# Mutating a nanobody against the core-binding domain of tyrosine recombinase slr0733

The target was the core-binding (CB) domain of tyrosine recombinase slr0733 from Synechocystis sp.

Target sequence: NNLSGLNQNILEELLRDKRSPNTRRTYAKALKDFFLTMAGEEPSPDVIAWFLSLDHFQAIAMVLRYRAELLAKDLKPATINVRLAAIKSLVNYAR

Starting nanobody, numbered sequentially rather than by an antibody scheme: QWQLVESGGGLVQAGGSLRLSCTASGFSFDDIRMGWYRQTAGNEREWVAFIKRRGIIYYADSVKGRFTISRDNAKNTVYLQMNSLKPEDTAVYYCAALLLKDSGSYYTLTRYWGQGTPVTVSS

This is the structural model for those sequences.
């Protein structure tokens, strides 16, 4: 599947689709934490493009490692689920 | 020892075109993402485009439709064709190689930079 370009506003557009202010804030925080934890950087356009360019195996491994980190911090299951949902939303929206 | 060598910068009139080249050596070319960034005085480097060995391509919105990134794997070279240039495209353009390092506990995204090639677009 050829992605001829990446919308630099993809994170902003994803968050705009969330109608609840609490949901928008939660997803933004979740995505920031994911990229800081797993890549050492905030989710800038180049970091997001890099993540979306990973093949399926690499992306799955990265997300599973992130889930393991969240479990190690004893976060509640609902919190973990919301954070993983934010990542899935980003991947699905970028399709 | 790795090396990134850019070329092709220069002075051009608005509406004109330039083609930048970047030759990479000393990297495993299959393991890196190549791309272009640009920087104006007093500002942070801005991402422009990425290309992957298998031709997956990403552009920043500000250049989409005007710039085309391409890759010649046999020559270890990436190109940036810049068309319909505007004065706001004036910058030093940097070739970049991005490598993901597994640090054991997490990943680190490392950017390697060339020396840069200046582009000036006059009105």
């Amino acid at each position: 599947n050829n992605l001829s370009g990446l919308n630099q506003n993809i994170l902003e557009e994803l968050l705009r689709d969330k109608r609840s202010p609490n949901t928008r804030r939660t997803y933004a925080k979740a995505l920031k934490d994911f990229f800081l934890t797993m890549a050492g950087e905030e989710p800038s356009p180049d970091v997001i493009a890099w993540f979306l360019s990973l093949d399926h195996f690499q992306a799955i491994a990265m997300v599973l490692r992130y889930r393991a980190e969240l479990l190690a911090k004893d976060l509640k299951p609902a919190t973990i689920n919301v954070r993983l949902a934010a990542i899935k939303s980003l991947v699905n929206y970028a399709r | 020892q790795w090396q990134l060598v850019e070329s092709g910068g220069g002075l051009v009139q608005a509406g004109g075109s330039l083609r930048l080249s970047c030759t990479a050596s000393g990297f495993s070319f299959d393991d890196i993402r190549m791309g272009w960034y640009r920087q104006t005085a007093g500002n942070e480097r801005e991402w422009v485009a990425f290309i992957k060995r298998r031709g997956i391509i990403y552009y920043a919105d500000s250049v989409k439709g005007r710039f085309t990134i391409s890759r010649d794997n046999a020559k270890n070279t990436v190109y940036l064709q810049m068309n319909s240039l505007k004065p706001e495209d004036t910058a030093v353009y940097y070739c970049a190689a991005l490598l993901l390092k597994d640090s054991g506990s997490y990943y680190t995204l490392t950017r390697y930079w060339g020396q840069g090639t200046p582009v000036t677009v006059s009105s």

All structures and binding effects here were computed, not measured, and would need confirming by experiment.

## R53T

Predicted binding was essentially unaffected by R53T in CDR2. Neither the arginine nor the threonine kept up any contact with the target, which probably explains why losing a long, charged side chain mattered so little. The starting nanobody remained the working design.

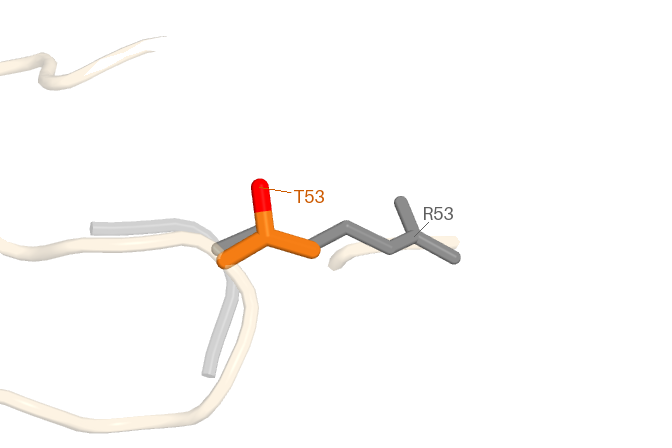
R53T, with no target residue near enough to draw; close-ups show the old side chain in gray, the new one in orange and any target residues in blue. The close-ups each come from a single predicted structure, whose polar contacts are dashed; the text follows the consensus of the predictions, so the two can differ.

## Y59T and R111W

Against a variant carrying Y59T and R111W, the working design was predicted to be by far the better binder, and it was kept. In CDR3, R111 had formed salt bridges with target E41 and D46, while Y59 in CDR2 had hydrogen-bonded to target L6, backbone to backbone.

The variant could not be placed reliably on the target. Since threonine can make the same backbone bond, the lost charge was the likelier cause, though neither mutation was tested alone.

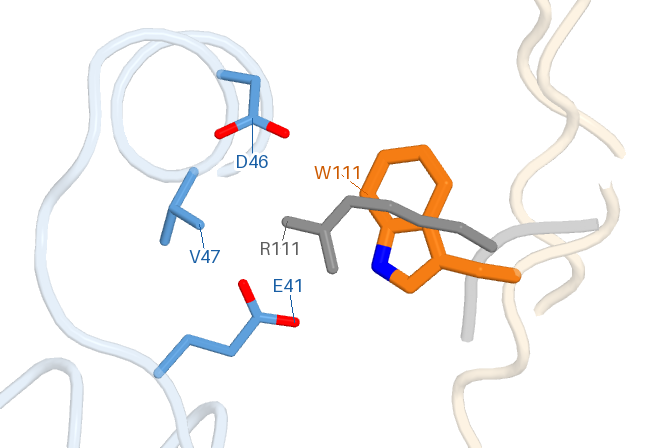
R111W laid onto the earlier design's pose, with target E41, D46 and V47.

## Y59F and R111L

Pairing Y59F with R111L was a large loss for predicted binding, and both were dropped. No dependable binding geometry emerged. Phenylalanine preserved the ring at binder position 59, but leucine offered no charge to target E41 and D46, again suggesting that this acidic patch needed a positive partner.

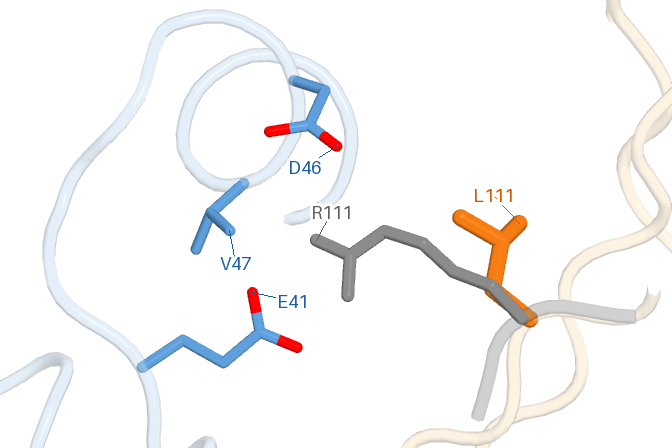
R111L overlaid on the earlier pose beside target E41, D46 and V47.

## F50Y

Once F50Y was introduced in CDR2, the modelled interaction weakened, so the phenylalanine stayed. Its ring had rested against target D46 and A49. The variant's contacts were uncertain, but tyrosine adds only a hydroxyl, which may have lacked either room or a hydrogen-bond partner there.

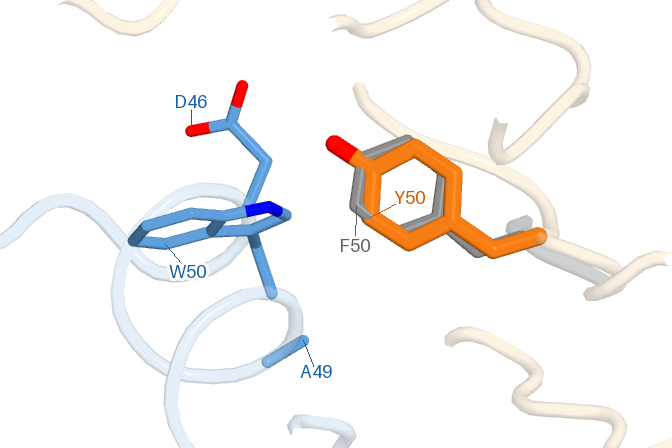
F50Y with target D46, A49 and W50.

## L109R

In the predictions, L109R appeared to compromise binding severely, and it was not kept. This CDR3 leucine had packed against target W50, and with arginine there was no trustworthy model of the complex. Arginine can stack on tryptophan, but here the cost of burying a charge probably outweighed any such benefit.

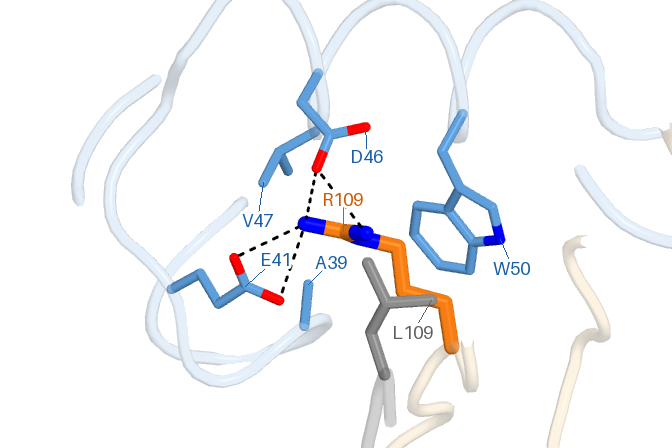
L109R among target A39, E41, D46, V47 and W50.

## G55L and I57L

The CDR2 mutations G55L and I57L left computed binding about where it was. G55 had made no lasting contact, and L55 only grazed target N1. L57, like the isoleucine before it, brushed target L3 and S4, and also just reached G5. Such glancing contacts probably buried little extra hydrophobic surface, and the working design was unchanged.

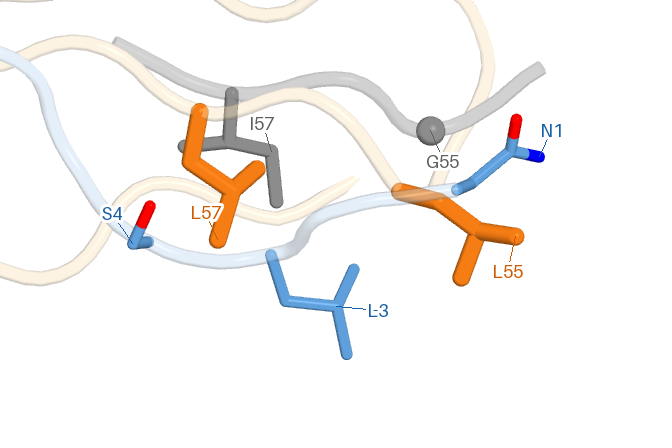
G55L and I57L near target N1, L3 and S4.

## F50N

The F50N variant was expected to bind less well than the working design and was set aside. It replaced the ring lying against target D46 and A49 with a small amide, and its placement was unresolved. Together with F50Y, this suggested that the site preferred a nonpolar side chain.

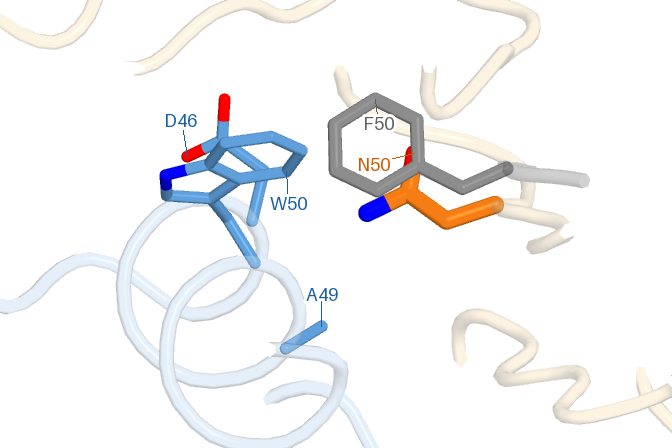
F50N with target D46, A49 and W50.

## L99V and L100N

Combining L99V and L100N in CDR3 was a gain for predicted binding, and this variant became the working design. Position 99 had no stable target contact with either residue, and N100 lay against target W50 as the leucine had.

The contact changes came elsewhere. Binder F50 and I56 gained packing on target S53, and binder L109 on target V47, while binder W47, F50 and Y58 lost their packing on target A49, D46 and S53, respectively. The interface may have settled differently, but the local contacts did not explain the gain or show which mutation produced it.

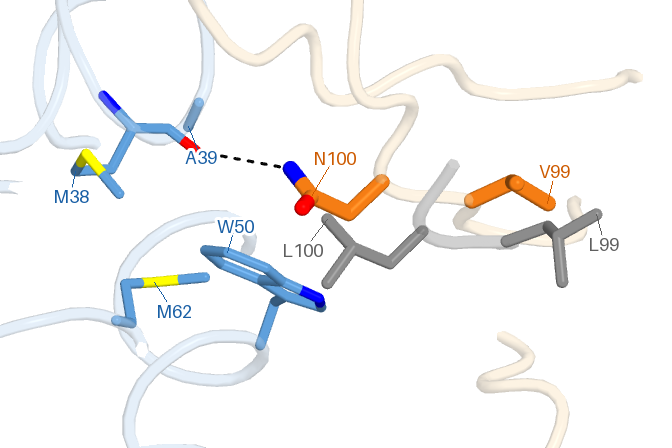
L99V and L100N with target M38, A39, W50 and M62.

## K52Y and G104F

With K52Y and G104F in place, the predicted interaction weakened sharply, and neither was retained. K52 in CDR2 had packed against target S53 and hydrogen-bonded to its backbone, whereas G104 in CDR3 had only skimmed target R65. The variant had no clear binding position. Losing the lysine's bond could have been responsible, as could forcing a bulky ring into the place of a flexible glycine.

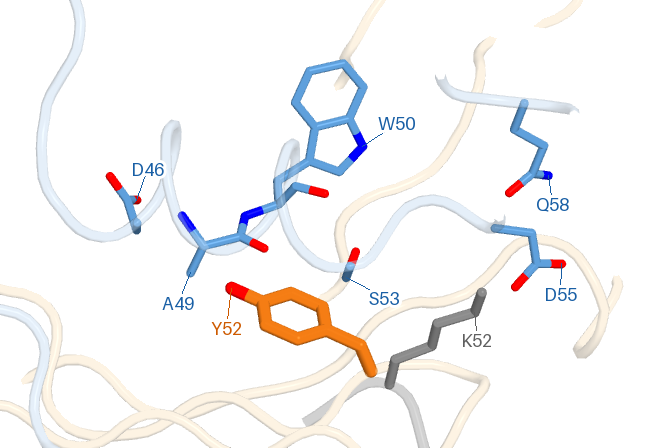
K52Y laid onto the earlier pose, with target residues including W50, S53, D55 and Q58.

## Y107Q and L109W

Y107Q with L109W appeared to do major damage to computed binding, so the working design stood. In CDR3, Y107 had leaned on target R65, and L109 on target V47 and W50. The new contacts could not be established. Glutamine removed an aromatic face, and tryptophan may have been too large for the leucine's space, so either could have hurt.

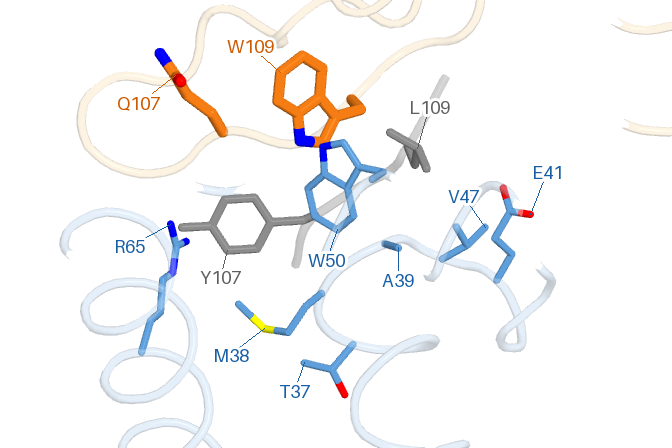
Y107Q and L109W overlaid on the earlier pose, with target residues including M38, V47, W50 and R65.

## S103D and T108G

Predicted binding was enhanced by S103D and T108G, and both CDR3 mutations joined the working design. Position 103 made no persistent contact before or after. T108 had lightly touched target A39, and G108 lightly touched M38 and W50 as well.

Nearby, binder N100 gained a hydrogen bond to target W50, binder K101 gained one to the backbone of target A39, and binder Y107 packed against target M62. The salt bridge from binder D102 to target R65 was lost. Glycine may have let the loop fit more closely, although a contribution from D103 could not be excluded.

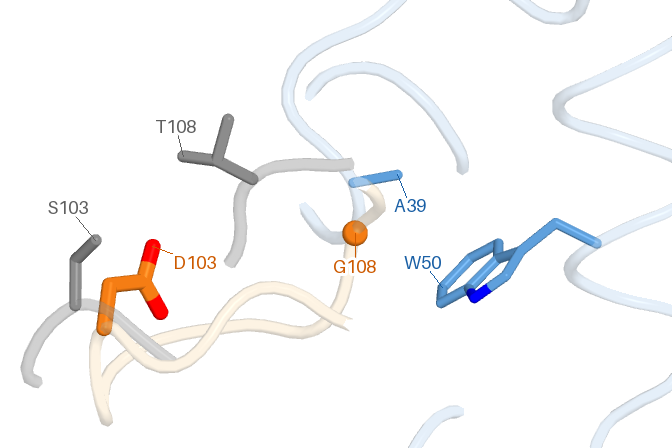
S103D and T108G with target A39 and W50, the old binder laid onto the new pose.

## I57V and Y58F

A variant with I57V and Y58F in CDR2 fell far behind the working design in predicted binding and was discarded. V57 lost the isoleucine's faint contact with target S4. Y58 had packed against target L6 and A49, whereas F58 sat against A49 and S53.

The nanobody also shifted, and binder I56 lost its packing on target S53. Moving away from the target's N-terminal loop may have been costly, but the effects of the two mutations could not be separated.

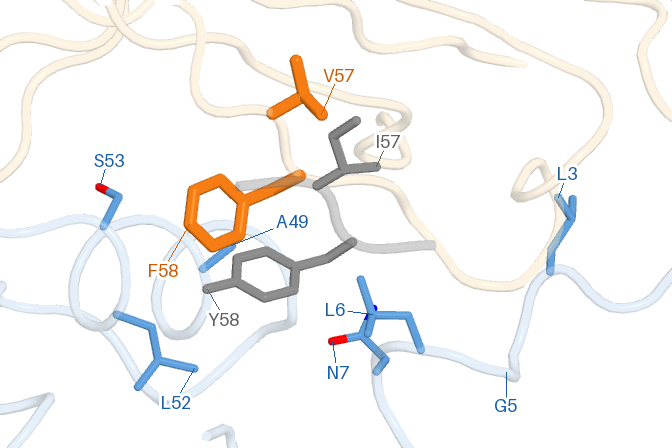
I57V and Y58F with target residues including L3, L6, A49 and S53.

## Y58L

Y58L alone was a gain for modelled binding and was carried forward. Where tyrosine had met target L6 and A49, leucine kept L6 and reached N7 and P45. The nanobody shifted, bringing binder R33 against target L54 and binder I56 against target L3. Framework D61 gained a backbone hydrogen bond with target Q8 and moved away from the like-charged target E13.

The smaller, branched side chain probably fitted the target's N-terminal loop better than a ring did. Leucine also lacks a hydroxyl, so the tyrosine's hydroxyl was evidently not essential.

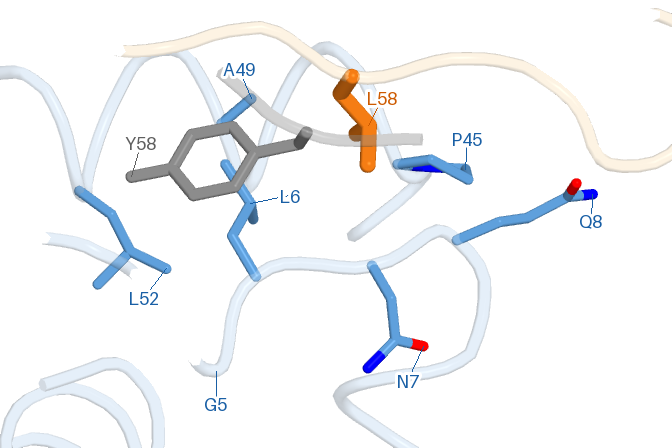
Y58L with target residues including L6, N7, P45 and A49.

## F50H and Y107F

After F50H and Y107F were introduced, the computed interaction became much weaker, and both were rejected. Binder F50 had been packed against target A49 and W50, and binder Y107 against target M38, M62 and R65. No reliable arrangement was found for the variant. A penalty for the more polar histidine would fit F50Y and F50N, but losing the hydroxyl of Y107 may also have mattered.

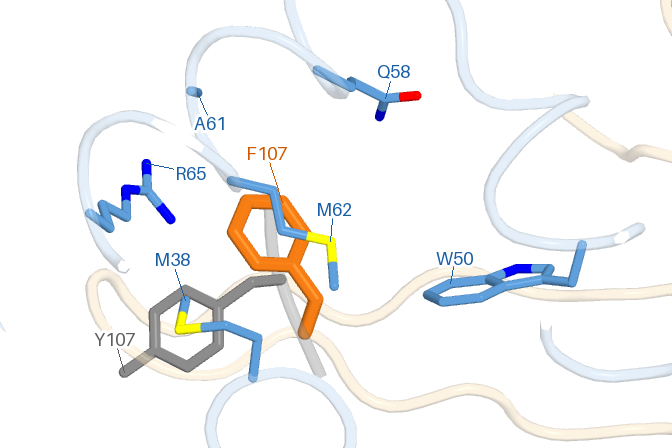
Y107F with target residues including M38, Q58, M62 and R65.

## Y59R and L109R

Y59R together with L109R appeared to undermine predicted binding badly, leaving the working design as it was. By then binder Y59 only brushed target Q8, while binder L109 was nestled against target A39, V47 and W50. The variant's geometry was uncertain, but L109R had already been very harmful alone, so a charge in that hydrophobic patch was the simplest explanation.

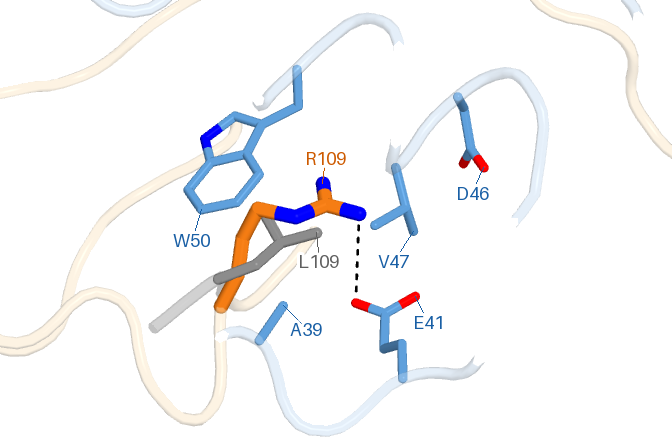
L109R beside target A39, E41, D46, V47 and W50.

## L98W and G108F

Expected binding was greatly diminished by L98W and G108F, and neither was adopted. In CDR3, L98 had packed against target W50, and G108 had come close enough to target M38 for a backbone-to-backbone hydrogen bond. The variant gave no convincing complex. Both mutations added bulk where the loop lay close to the target, so crowding at either site was plausible.

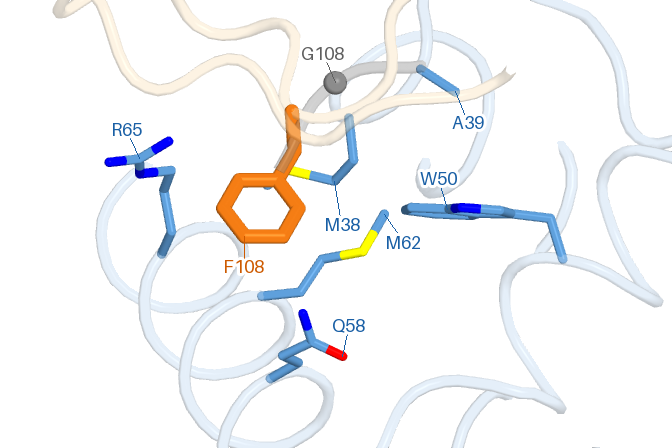
G108F with target residues including M38, A39, W50 and M62.

## The resulting design

The best design carried Y58L, L99V, L100N, S103D and T108G, and was predicted to bind far better than the starting nanobody, with a confidently modelled interface.

Final sequence: QWQLVESGGGLVQAGGSLRLSCTASGFSFDDIRMGWYRQTAGNEREWVAFIKRRGIILYADSVKGRFTISRDNAKNTVYLQMNSLKPEDTAVYYCAALVNKDDGSYYGLTRYWGQGTPVTVSS

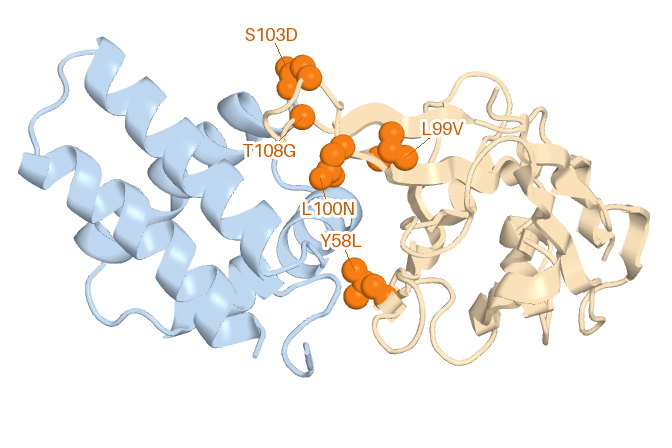
The whole final complex, with the target in pale blue, the binder in pale orange and side chains that differ from the start as orange spheres.

## What this target wants from a binder

The predictions favored a close fit around target W50, supplied by nonpolar binder residues F50, L98 and L109 and a hydrogen bond from N100. Alongside them, the best design had a glycine at 108 against the backbone of target M38, and an aromatic Y107 over target M38, M62 and R65. At position 58, leucine was preferred to tyrosine and packed against target L6, N7 and P45.

Polar contacts surrounded this packing. Positively charged binder R111 paired with target E41 and D46, while framework Y37 hydrogen-bonded to D46 and framework W47 packed against it. Binder R33 and K52 hydrogen-bonded to target S53, and binder D61 to target Q8 and N9.

The clearest things to avoid were more polar replacements for binder F50 and arginine at 109. With less certainty, because the mutations came in pairs, the predictions also disfavored removing the charge at 111, replacing K52 or Y107, and putting large rings at 98, 104, 108 or 109. The mutations tried at the peripheral binder positions 53 and 55 offered no predicted advantage.